# Reading a Helical Interface: A Minibinder Against a DUF3253 Domain-Containing Protein

The surface covered by this binder is a mostly greasy face of target helices, rich in leucine and alanine. Charged and polar residues lie around it, and a proline-containing loop runs along one side. The target is a DUF3253 domain-containing protein from Vineibacter terrae, and the binder is a 92-residue minibinder.

Target sequence: MDLLKAAATILAEVYRLARGSTKRTIGVQSVLDATGIDAVAAEAAIDLLVRQNLVIATNTPAHSVRLTAEGWKVANSRPTEESPKRRIRR

Starting binder sequence: SEEEEEEEEARVLRLFRTFVKYLQRKRARLAKKDPEFAAFLTRMLRIFKRLAAAGEWEALLRLMLKVAFNIVAYDREEEEEEEEEERRRRRQ

Structure prediction before any mutation:
Amino acid sequence: MDLLKAAATILAEVYRLARGSTKRTIGVQSVLDATGIDAVAAEAAIDLLVRQNLVIATNTPAHSVRLTAEGWKVANSRPTEESPKRRIRR
Amino acid sequence: SEEEEEEEEARVLRLFRTFVKYLQRKRARLAKKDPEFAAFLTRMLRIFKRLAAAGEWEALLRLMLKVAFNIVAYDREEEEEEEEEERRRRRQ
């Protein structure tokens, strides 16, 4: 599995389990159970998300995570909502 | 340090190469089925190349993650539609 796809999948699942909250802590095991991603791949993907400031992990290796504001923004974007609309119309 | 920066650049470049191959394959599968999403992927690939050429590694990595998330969302919607169609057929 591509690391970027794994990270995106984990971020999406964290967002879903947290119900969009940046204050709800999600157990990593719950994410593994929901996604089927193996623990080694998930560890690398979560590390990428932490380094990108999209989640905050509570331990090393991570036992739980929660969204940051930036992680919420990425997870809340959609192709149609994030279409680069320009400022043609004032 | 300079060594840490070079390692991060190399790491982002490896991710970029792998993700570009993935996007090219995904785009090829979507060309007839969903030409608008395929065109979106083509546009993202052009932007990725510009960012890589400009050495904008942080921006490149962030955009790749966002595109990966869009693909995950797209795939989940496709899966849900397929499951709905199967349920309808099984009721008949």
């Amino acid at each position: 599995m591509d690391l970027l796809k794994a990270a995106a999948t984990i971020l999406a699942e964290v967002y879903r389990l947290a119900r969009g909250s940046t204050k709800r802590t999600i157990g990593v095991q719950s994410v593994l159970d929901a996604t089927g991603i193996d623990a080694v791949a998930a560890e690398a993907a979560i590390d990428l998300l932490v380094r990108q400031n999209l989640v905050i992990a509570t331990n090393t290796p991570a036992h739980s995570v929660r969204l940051t504001a930036e992680g919420w923004k990425v997870a809340n974007s959609r192709p149609t909502e994030e279409s680069p609309k320009r400022r043609i119309r004032r | 340090s300079e060594e840490e920066e070079e390692e991060e650049e190399a790491r982002v470049l490896r991710l970029f190469r792998t993700f570009v191959k993935y996007l090219q394959r995904k785009r090829a599968r979507l060309a007839k089925k969903d030409p608008e999403f395929a065109a979106f992927l083509t546009r993202m690939l052009r932007i990725f190349k510009r960012l890589a050429a400009a050495g904008e590694w942080e921006a490149l990595l962030r955009l790749m993650l966002k595109v990966a998330f869009n693909i995950v969302a797209y795939d989940r919607e496709e899966e849900e539609e397929e499951e709905e169609e199967e349920r309808r057929r099984r009721r008949q």

All structures and outcomes here are computed, not measured: they are model-based predictions, with no experimental test behind them.

In the starting model, binder helix 3 runs along the target's helices. Its Met64, Leu65 and Ala68 meet target Leu4, while its Phe69 sits against target Ala12 and Ala75. Binder Arg62 hydrogen-bonds to the backbone of target Gln52 and forms a salt bridge with target Glu70. From binder helix 1, Leu15 and Phe19 reach target Leu3 and Leu4.

Each step below changes the reference, meaning the best design so far. The starting design is the first reference.

## Step 1: M64I

Binder Met64, on helix 3, lies against target Leu4. What happens if a branched side chain of similar greasiness replaces it?

Prediction: M64I is far inferior by the score, so the starting design remains the reference. Ile64 still meets Leu4, but the binder shifts, and Leu15 loses target Leu3. Ile's branching close to the backbone may suit this spot poorly, though the contact at position 64 doesn't itself show why.

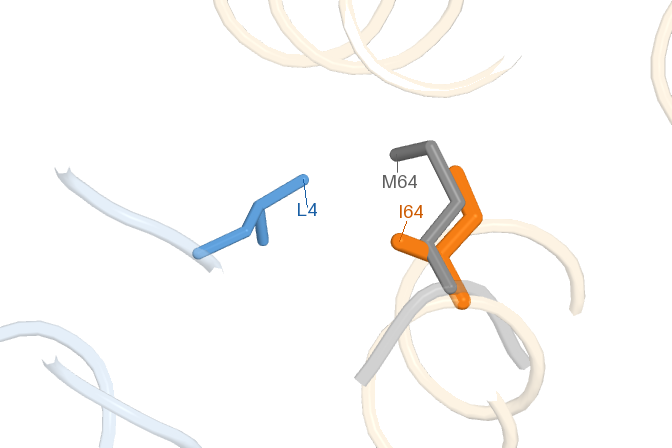
Close-up of M64I, with the old side chain in gray, the new one in orange and target Leu4 in blue. In every panel, a dashed line is a polar contact in that particular model; the text goes by what most predictions agree on, which may be fewer bonds.

## Step 2: E58Q and F69Y

Both residues are on binder helix 3. Glu58 has no lasting target contact; Phe69 rests against target Ala12 and Ala75. Does removing a charge and adding a hydroxyl to the ring help or harm?

Prediction: the pair outperforms the reference in silico and becomes the new reference. Gln58 hydrogen-bonds to target Gln52, and Tyr69 touches Leu11, Ala12, Val74 and Ala75. Tyr keeps the aromatic bulk, which probably helps it fill this site, but the two mutations' shares can't be separated.

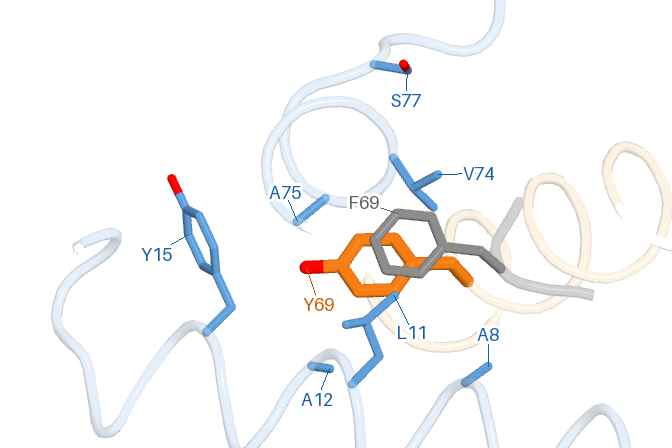
Close-up of F69Y beside target residues including Leu11, Ala12, Val74 and Ala75.

## Step 3: I47Y and A68L

Binder Ile47, on helix 2, has no settled target contact. Ala68, on helix 3, touches target Leu4. Is there room for two larger side chains?

Prediction: the modelled interface deteriorates greatly, and the reference stands. Tyr47 reaches target Glu81, and Leu68 gains Lys5 and Ala8 while keeping Leu4. Elsewhere, Leu15, Phe19 and Val72 lose contacts with target Leu3, Leu4 and Ala8. Added bulk may be pushing neighbors away, but the pair doesn't show which mutation is responsible.

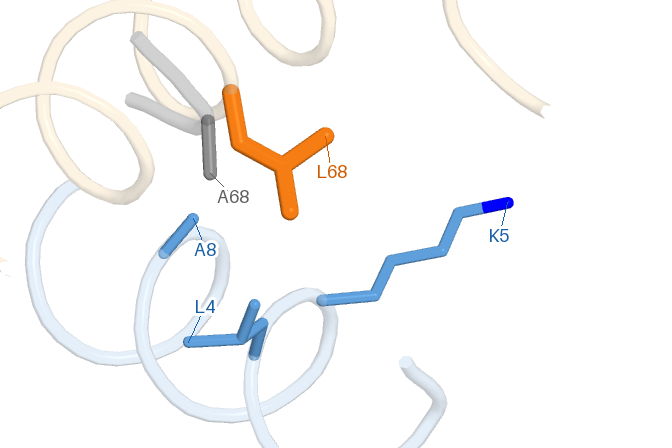
Close-up of A68L with target Leu4, Lys5 and Ala8.

## Step 4: E56Q and M64L

Glu56 sits in a binder loop, away from the target. Met64 again faces target Leu4. Will Leu behave as Ile did at position 64?

Prediction: this version scores level with the reference, which is kept. Gln56 remains without a target contact, and Leu64 still meets Leu4. Leu is greasy like Ile but not branched next to the backbone, which may be why it is better tolerated.

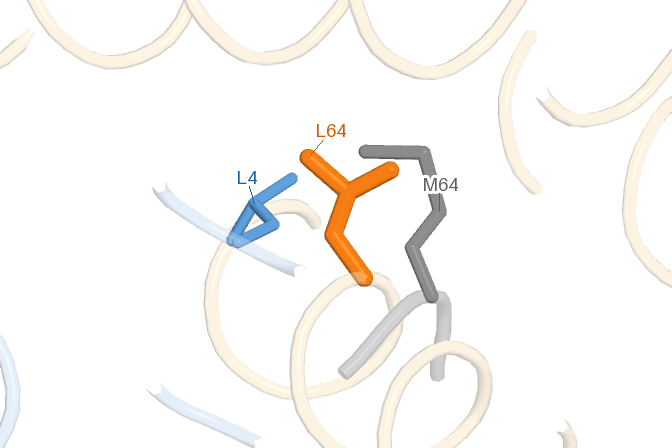
Close-up of M64L beside target Leu4.

## Step 5: F40L, R62Y and Y69I

Binder Phe40, on helix 2, lies against target Pro79. On helix 3, Arg62 hydrogen-bonds to the side chain and backbone of Gln52 and pairs with Glu70, while Tyr69 touches Leu11, Ala12, Val74 and Ala75. Can all three be exchanged together?

Prediction: the triple mutant is expected to have much reduced affinity, and the reference doesn't change. Leu40 only grazes Pro79. Tyr62 hydrogen-bonds to Glu70 and meets Val74 but loses Gln52, and Ile69 no longer reaches Ala12 or Ala75. Losing two aromatic rings and a positive charge is a plausible cause, with no way to apportion the blame.

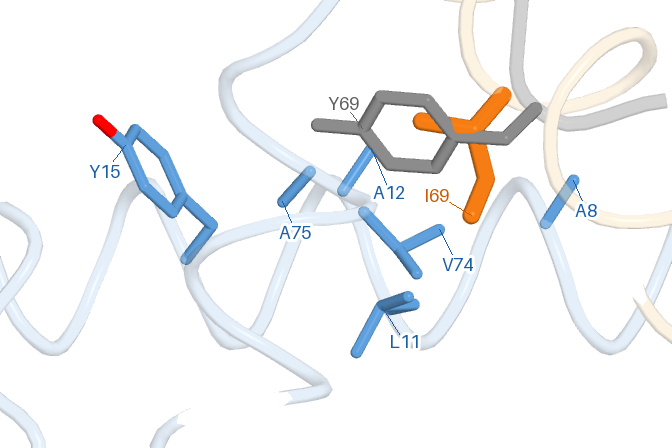
Close-up of Y69I with target residues including Ala8, Leu11, Ala12 and Val74.

## Step 6: G55D, Y69V and N70W

Gly55, in a binder loop, has no target contact. Tyr69 occupies the site just described, and neighboring Asn70 lies against target Pro79. What if position 69 shrinks while position 70 grows?

Prediction: the score barely moves, and the reference is retained. Asp55 stays clear of the target. Val69 keeps only Ala75 of Tyr69's contacts and adds Ala8, while Trp70 spreads over Arg78, Pro79, Ser83 and Pro84. The large new aromatic surface may offset the smaller residue at 69, but this step doesn't isolate either effect.

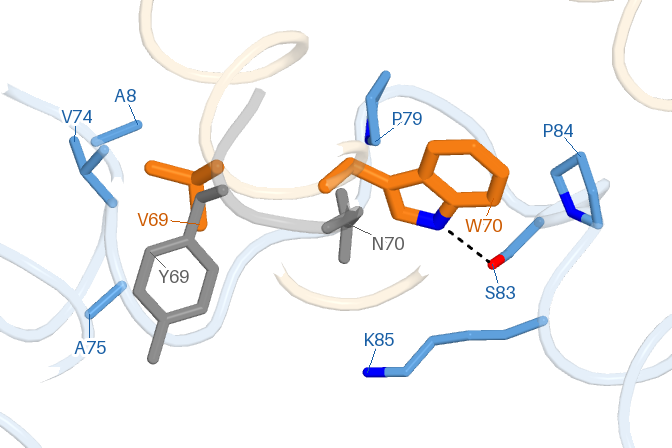
Close-up of Y69V and N70W with target residues including Ala8, Ala75, Pro79 and Pro84.

## Step 7: R76M

Binder Arg76, on helix 3, forms a salt bridge with target Glu13. How much does the model lose if that charge disappears?

Prediction: R76M is neither better nor worse to any meaningful degree, and the reference carries on. Met76 merely brushes Ala12. The salt bridge therefore seems to contribute little on balance, perhaps because Met's greasiness partly makes up for the lost charge.

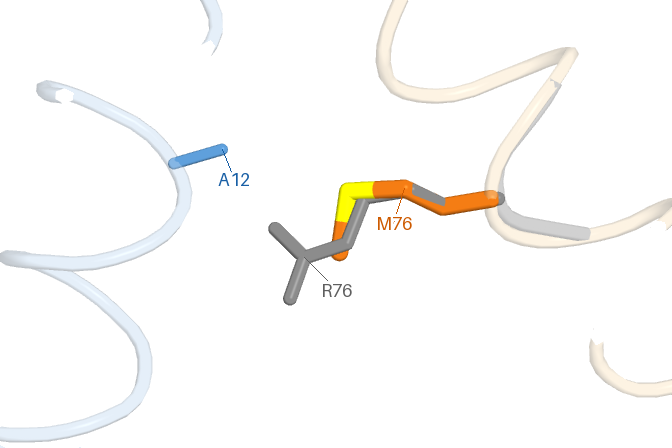
Close-up of R76M near target Ala12, with the old binder laid onto the new pose.

## Step 8: N70R

Binder Asn70 touches target Pro79. Would a long, positively charged side chain be an improvement?

Prediction: N70R is about equal to the reference and isn't carried forward. Arg70 keeps Pro79 and adds a salt bridge with target Glu82. Opposite charges make that contact sensible, yet it brings no predicted gain; the contacts don't say why.

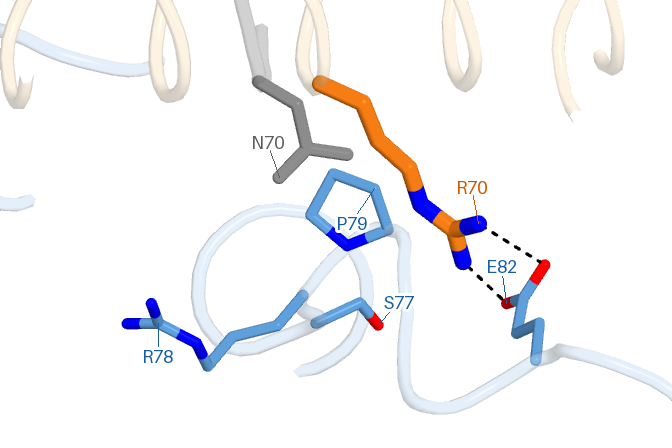
Close-up of N70R with target Ser77, Arg78, Pro79 and Glu82.

## Step 9: L65Y

Binder Leu65, in the middle of helix 3, meets target Leu4, Ala7, Ala8 and Leu54. Can an aromatic ring take its place?

Prediction: L65Y is predicted to bind more weakly, so the reference holds. Tyr65 reaches Leu48, Leu49 and Gln52 but leaves Ala7 and Ala8. The binder shifts, and both Gln58 and Arg62 lose hydrogen bonds to Gln52. Tyr is probably too large here to preserve the surrounding arrangement.

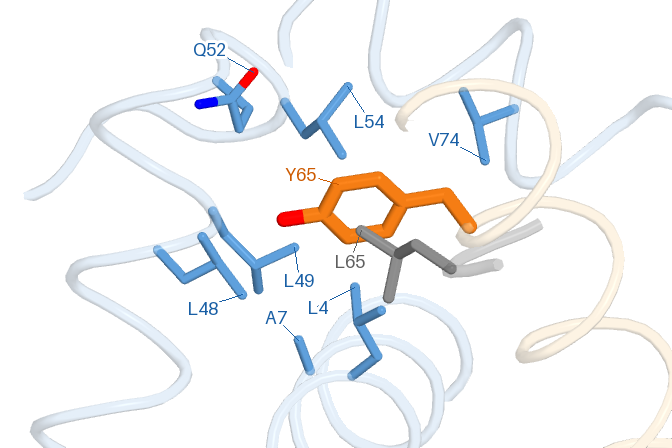
Close-up of L65Y with target residues including Leu4, Ala7, Leu48 and Gln52.

## Step 10: K66T

Binder Lys66, on helix 3, hydrogen-bonds to target Ser77. What follows from replacing it with a short, uncharged residue?

Prediction: K66T is superior by the score and becomes the new reference, joining E58Q and F69Y. Thr66 gives up the Ser77 hydrogen bond and rests against Val74 and Pro79. A compact, partly greasy side chain plausibly suits these two nonpolar neighbors better than a long charged one.

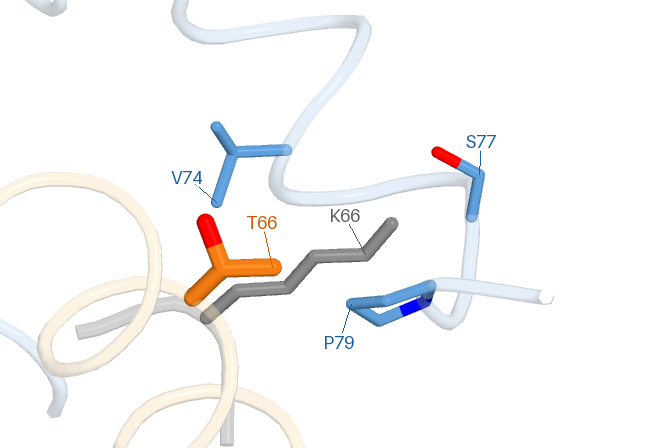
Close-up of K66T with target Val74, Ser77 and Pro79.

## Step 11: L15M, M64V and Y69S

Binder Leu15, on helix 1, touches target Leu3 and Leu4. Met64 meets Leu4, and Tyr69 spans Leu11, Ala12, Val74 and Ala75, with a hydrogen bond to the backbone of Ala75. How do these three mutations fare together?

Prediction: the combination underperforms badly in silico, leaving the reference in place. Met15 loses Leu3, Val64 keeps Leu4, and Ser69 touches only Ala8. Swapping a large ring for a small polar group probably leaves the greasy site underfilled, but the other two mutations may contribute.

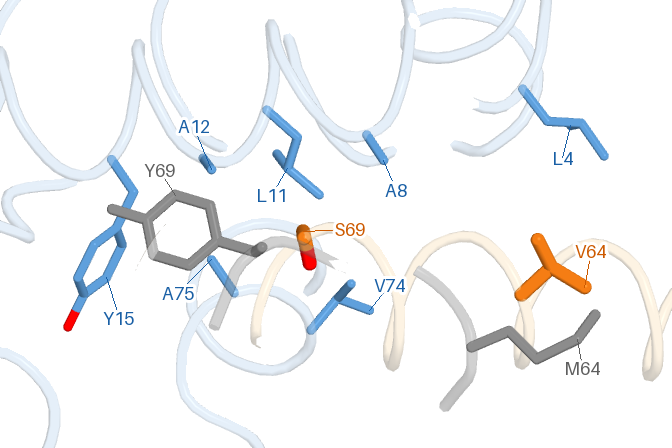
Close-up of Y69S and M64V with target residues including Leu4, Ala8, Leu11 and Ala75.

## Step 12: E36F and Y74N

Neither binder residue has a lasting target contact: Glu36 is on helix 2 and Tyr74 on helix 3. Does it pay to place an aromatic ring at 36 while removing one at 74?

Prediction: the two mutations leave the score essentially unchanged, and the reference stays. Phe36 now covers Pro79, Thr80 and Glu81, while Asn74 just grazes Arg78. New contacts alone evidently don't guarantee a gain, and a cost from Y74N could be hiding a benefit from E36F.

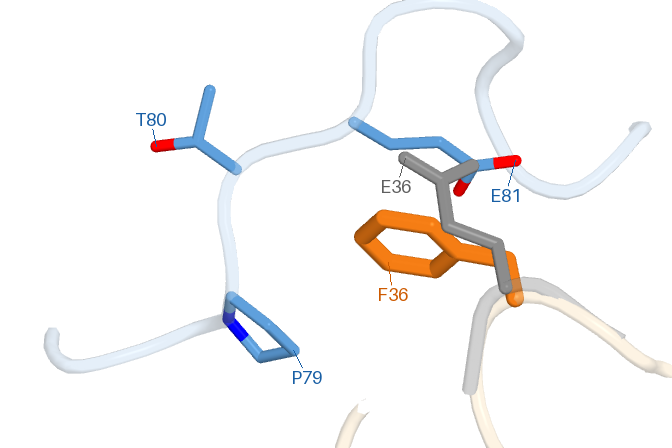
Close-up of E36F with target Pro79, Thr80 and Glu81, with the old binder laid onto the new pose.

## Step 13: E36F, F40Y and A73V

E36F returns with different partners. Binder Phe40 lies against target Arg78 and Pro79, and Ala73, on helix 3, has no settled contact. Does the new company matter?

Prediction: the modelled interface improves, and all three mutations enter the reference. Phe36 again covers Pro79, Thr80 and Glu81, Tyr40 keeps Pro79, and Val73 lightly touches Ala12 and Arg78. Phe37 also gains Pro79. More aromatic and greasy surface near the proline is a likely contributor, though the credit belongs to the set.

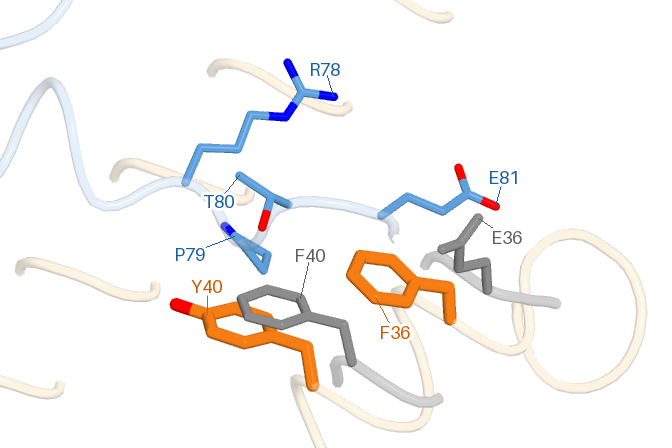
Close-up of E36F and F40Y with target Arg78, Pro79, Thr80 and Glu81.

## Step 14: R62E

Binder Arg62 hydrogen-bonds to the side chain and backbone of Gln52, touches Leu54 and pairs with Glu70. What does reversing its charge do?

Prediction: R62E is expected to reduce affinity, and the reference is unchanged. Glu62 hardly meets Gln52, and the other contacts vanish. Placing a negative charge near target Glu70 swaps attraction for likely repulsion.

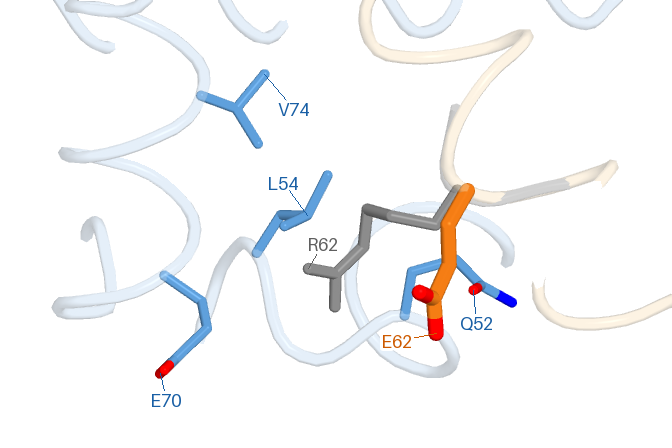
Close-up of R62E with target Gln52, Leu54, Glu70 and Val74.

## Step 15: F19Y and L61M

Binder Phe19, on helix 1, rests against target Leu4. Leu61, on helix 3, touches Leu48 and Gln52. Are these conservative replacements noticed?

Prediction: there is no clear change, and the reference remains. Tyr19 and Met61 keep the same target partners. Similar size and largely greasy character probably explain the tolerance.

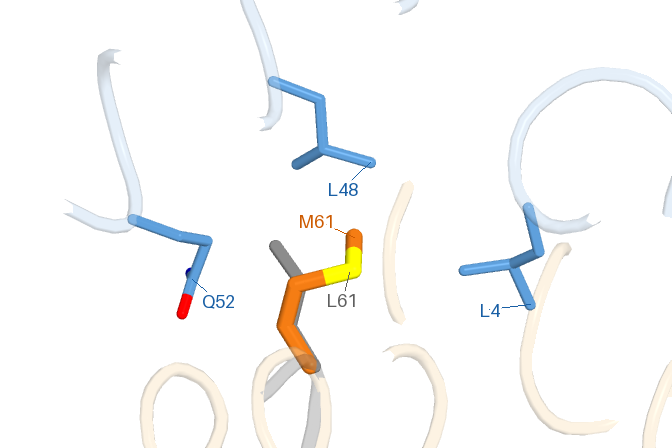
Close-up of L61M with target Leu4, Leu48 and Gln52.

## Step 16: F37H, R62K and R76P

Binder Phe37 lies against target Pro79. Arg62 holds Gln52, Leu54 and Glu70, and Arg76 pairs with Glu13. Is keeping a positive charge at 62 enough?

Prediction: this triple mutant is far inferior by the score, and the reference survives. Lys62 retains the Glu70 salt bridge but loses Gln52 and Leu54; His37 and Pro76 touch nothing on the target. The binder shifts, and Phe36 loses its contacts. Proline commonly disrupts helices, so R76P is one suspect among three.

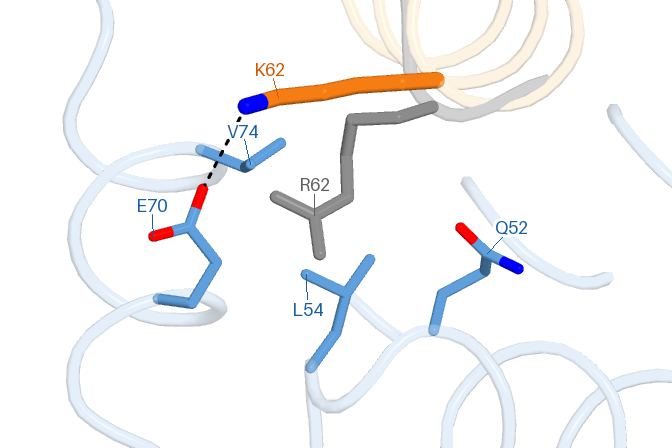
Close-up of R62K with target Gln52, Leu54, Glu70 and Val74.

## Step 17: Y40L, L65M and Y74H

Binder Tyr40 lies against target Pro79. Leu65 meets Leu4, Ala7, Ala8, Leu48 and Leu54, while Tyr74 scarcely touches Arg78. Can these changes be absorbed?

Prediction: the trio underperforms in silico and is set aside. Leu40 keeps Pro79, but Met65 retains only Leu4 and Ala7, and His74 makes no contact. Phe36 also loses Pro79, Thr80 and Glu81. The lost greasy contacts fit a weaker prediction without identifying one culprit.

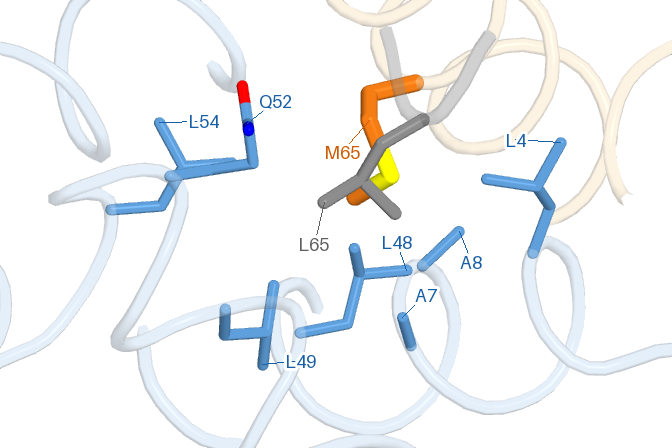
Close-up of L65M with target residues including Leu4, Ala8, Leu48 and Leu54.

## Step 18: Y69L

Binder Tyr69 touches target Leu11, Ala12, Val74 and Ala75. With nothing else altered, can Leu stand in for it?

Prediction: Y69L is predicted to bind more weakly, and the reference is kept. Leu69 holds Leu11 and Ala75 but loses Ala12 and Val74, and Phe36 loses its contacts too. A smaller side chain without a ring probably fills the site less well.

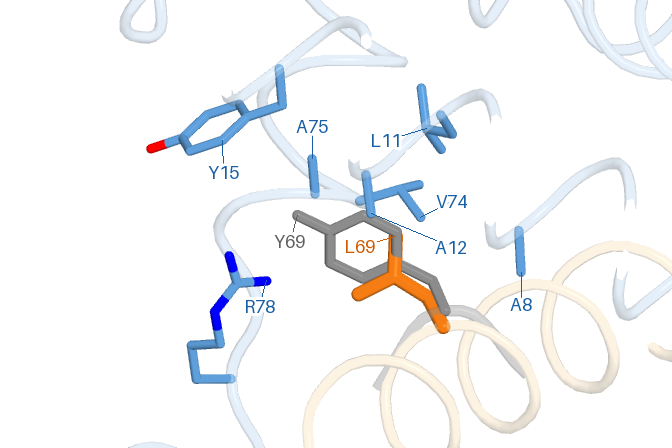
Close-up of Y69L with target residues including Leu11, Ala12, Val74 and Ala75.

## The Best Design and What the Target Wants

The best design is the one from step 13. It carries E36F, F40Y, E58Q, K66T, F69Y and A73V, and is predicted to be far better than the starting design.

Final binder sequence: SEEEEEEEEARVLRLFRTFVKYLQRKRARLAKKDPFFAAYLTRMLRIFKRLAAAGEWQALLRLMLTVAYNIVVYDREEEEEEEEEERRRRRQ

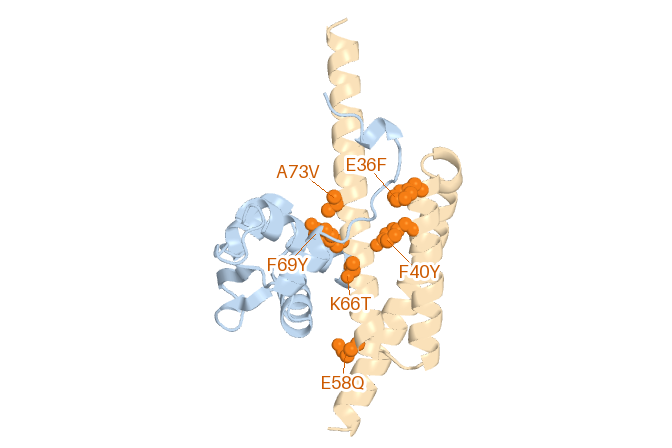
The whole final complex, with the target in pale blue, the binder in pale orange and the side chains that differ from the start as orange spheres.

The predictions favor a greasy helix 3 with a few well-placed polar groups. At position 69, they favor an aromatic residue against target Leu11, Ala12, Val74 and Ala75. Leu is worse on its own, Ile and Ser appear in much worse combinations, and Val holds level only alongside N70W and G55D.

Position 65 favors Leu: Tyr is worse alone, and Met is in a losing trio. Position 64 favors an unbranched greasy residue facing target Leu4. Met serves well and Leu appears tolerated, whereas Ile is much worse and Val belongs to a much worse set.

Position 62 favors Arg, which can engage both Gln52 and Glu70. Avoid an acid there; Lys and Tyr also look doubtful, though only from combinations. Position 66 favors compact Thr over Lys. Near target Pro79, aromatic residues at 36, 37 and 40 look useful as a group, but their separate contributions remain unresolved.

Positions 70 and 76 seem more forgiving: Arg at 70 and Met at 76 change little. Proline at 76 and extra bulk at 68 are best approached cautiously, since each appears only in a much worse combination. Above all, the predictions favor preserving the whole arrangement over adding any single contact.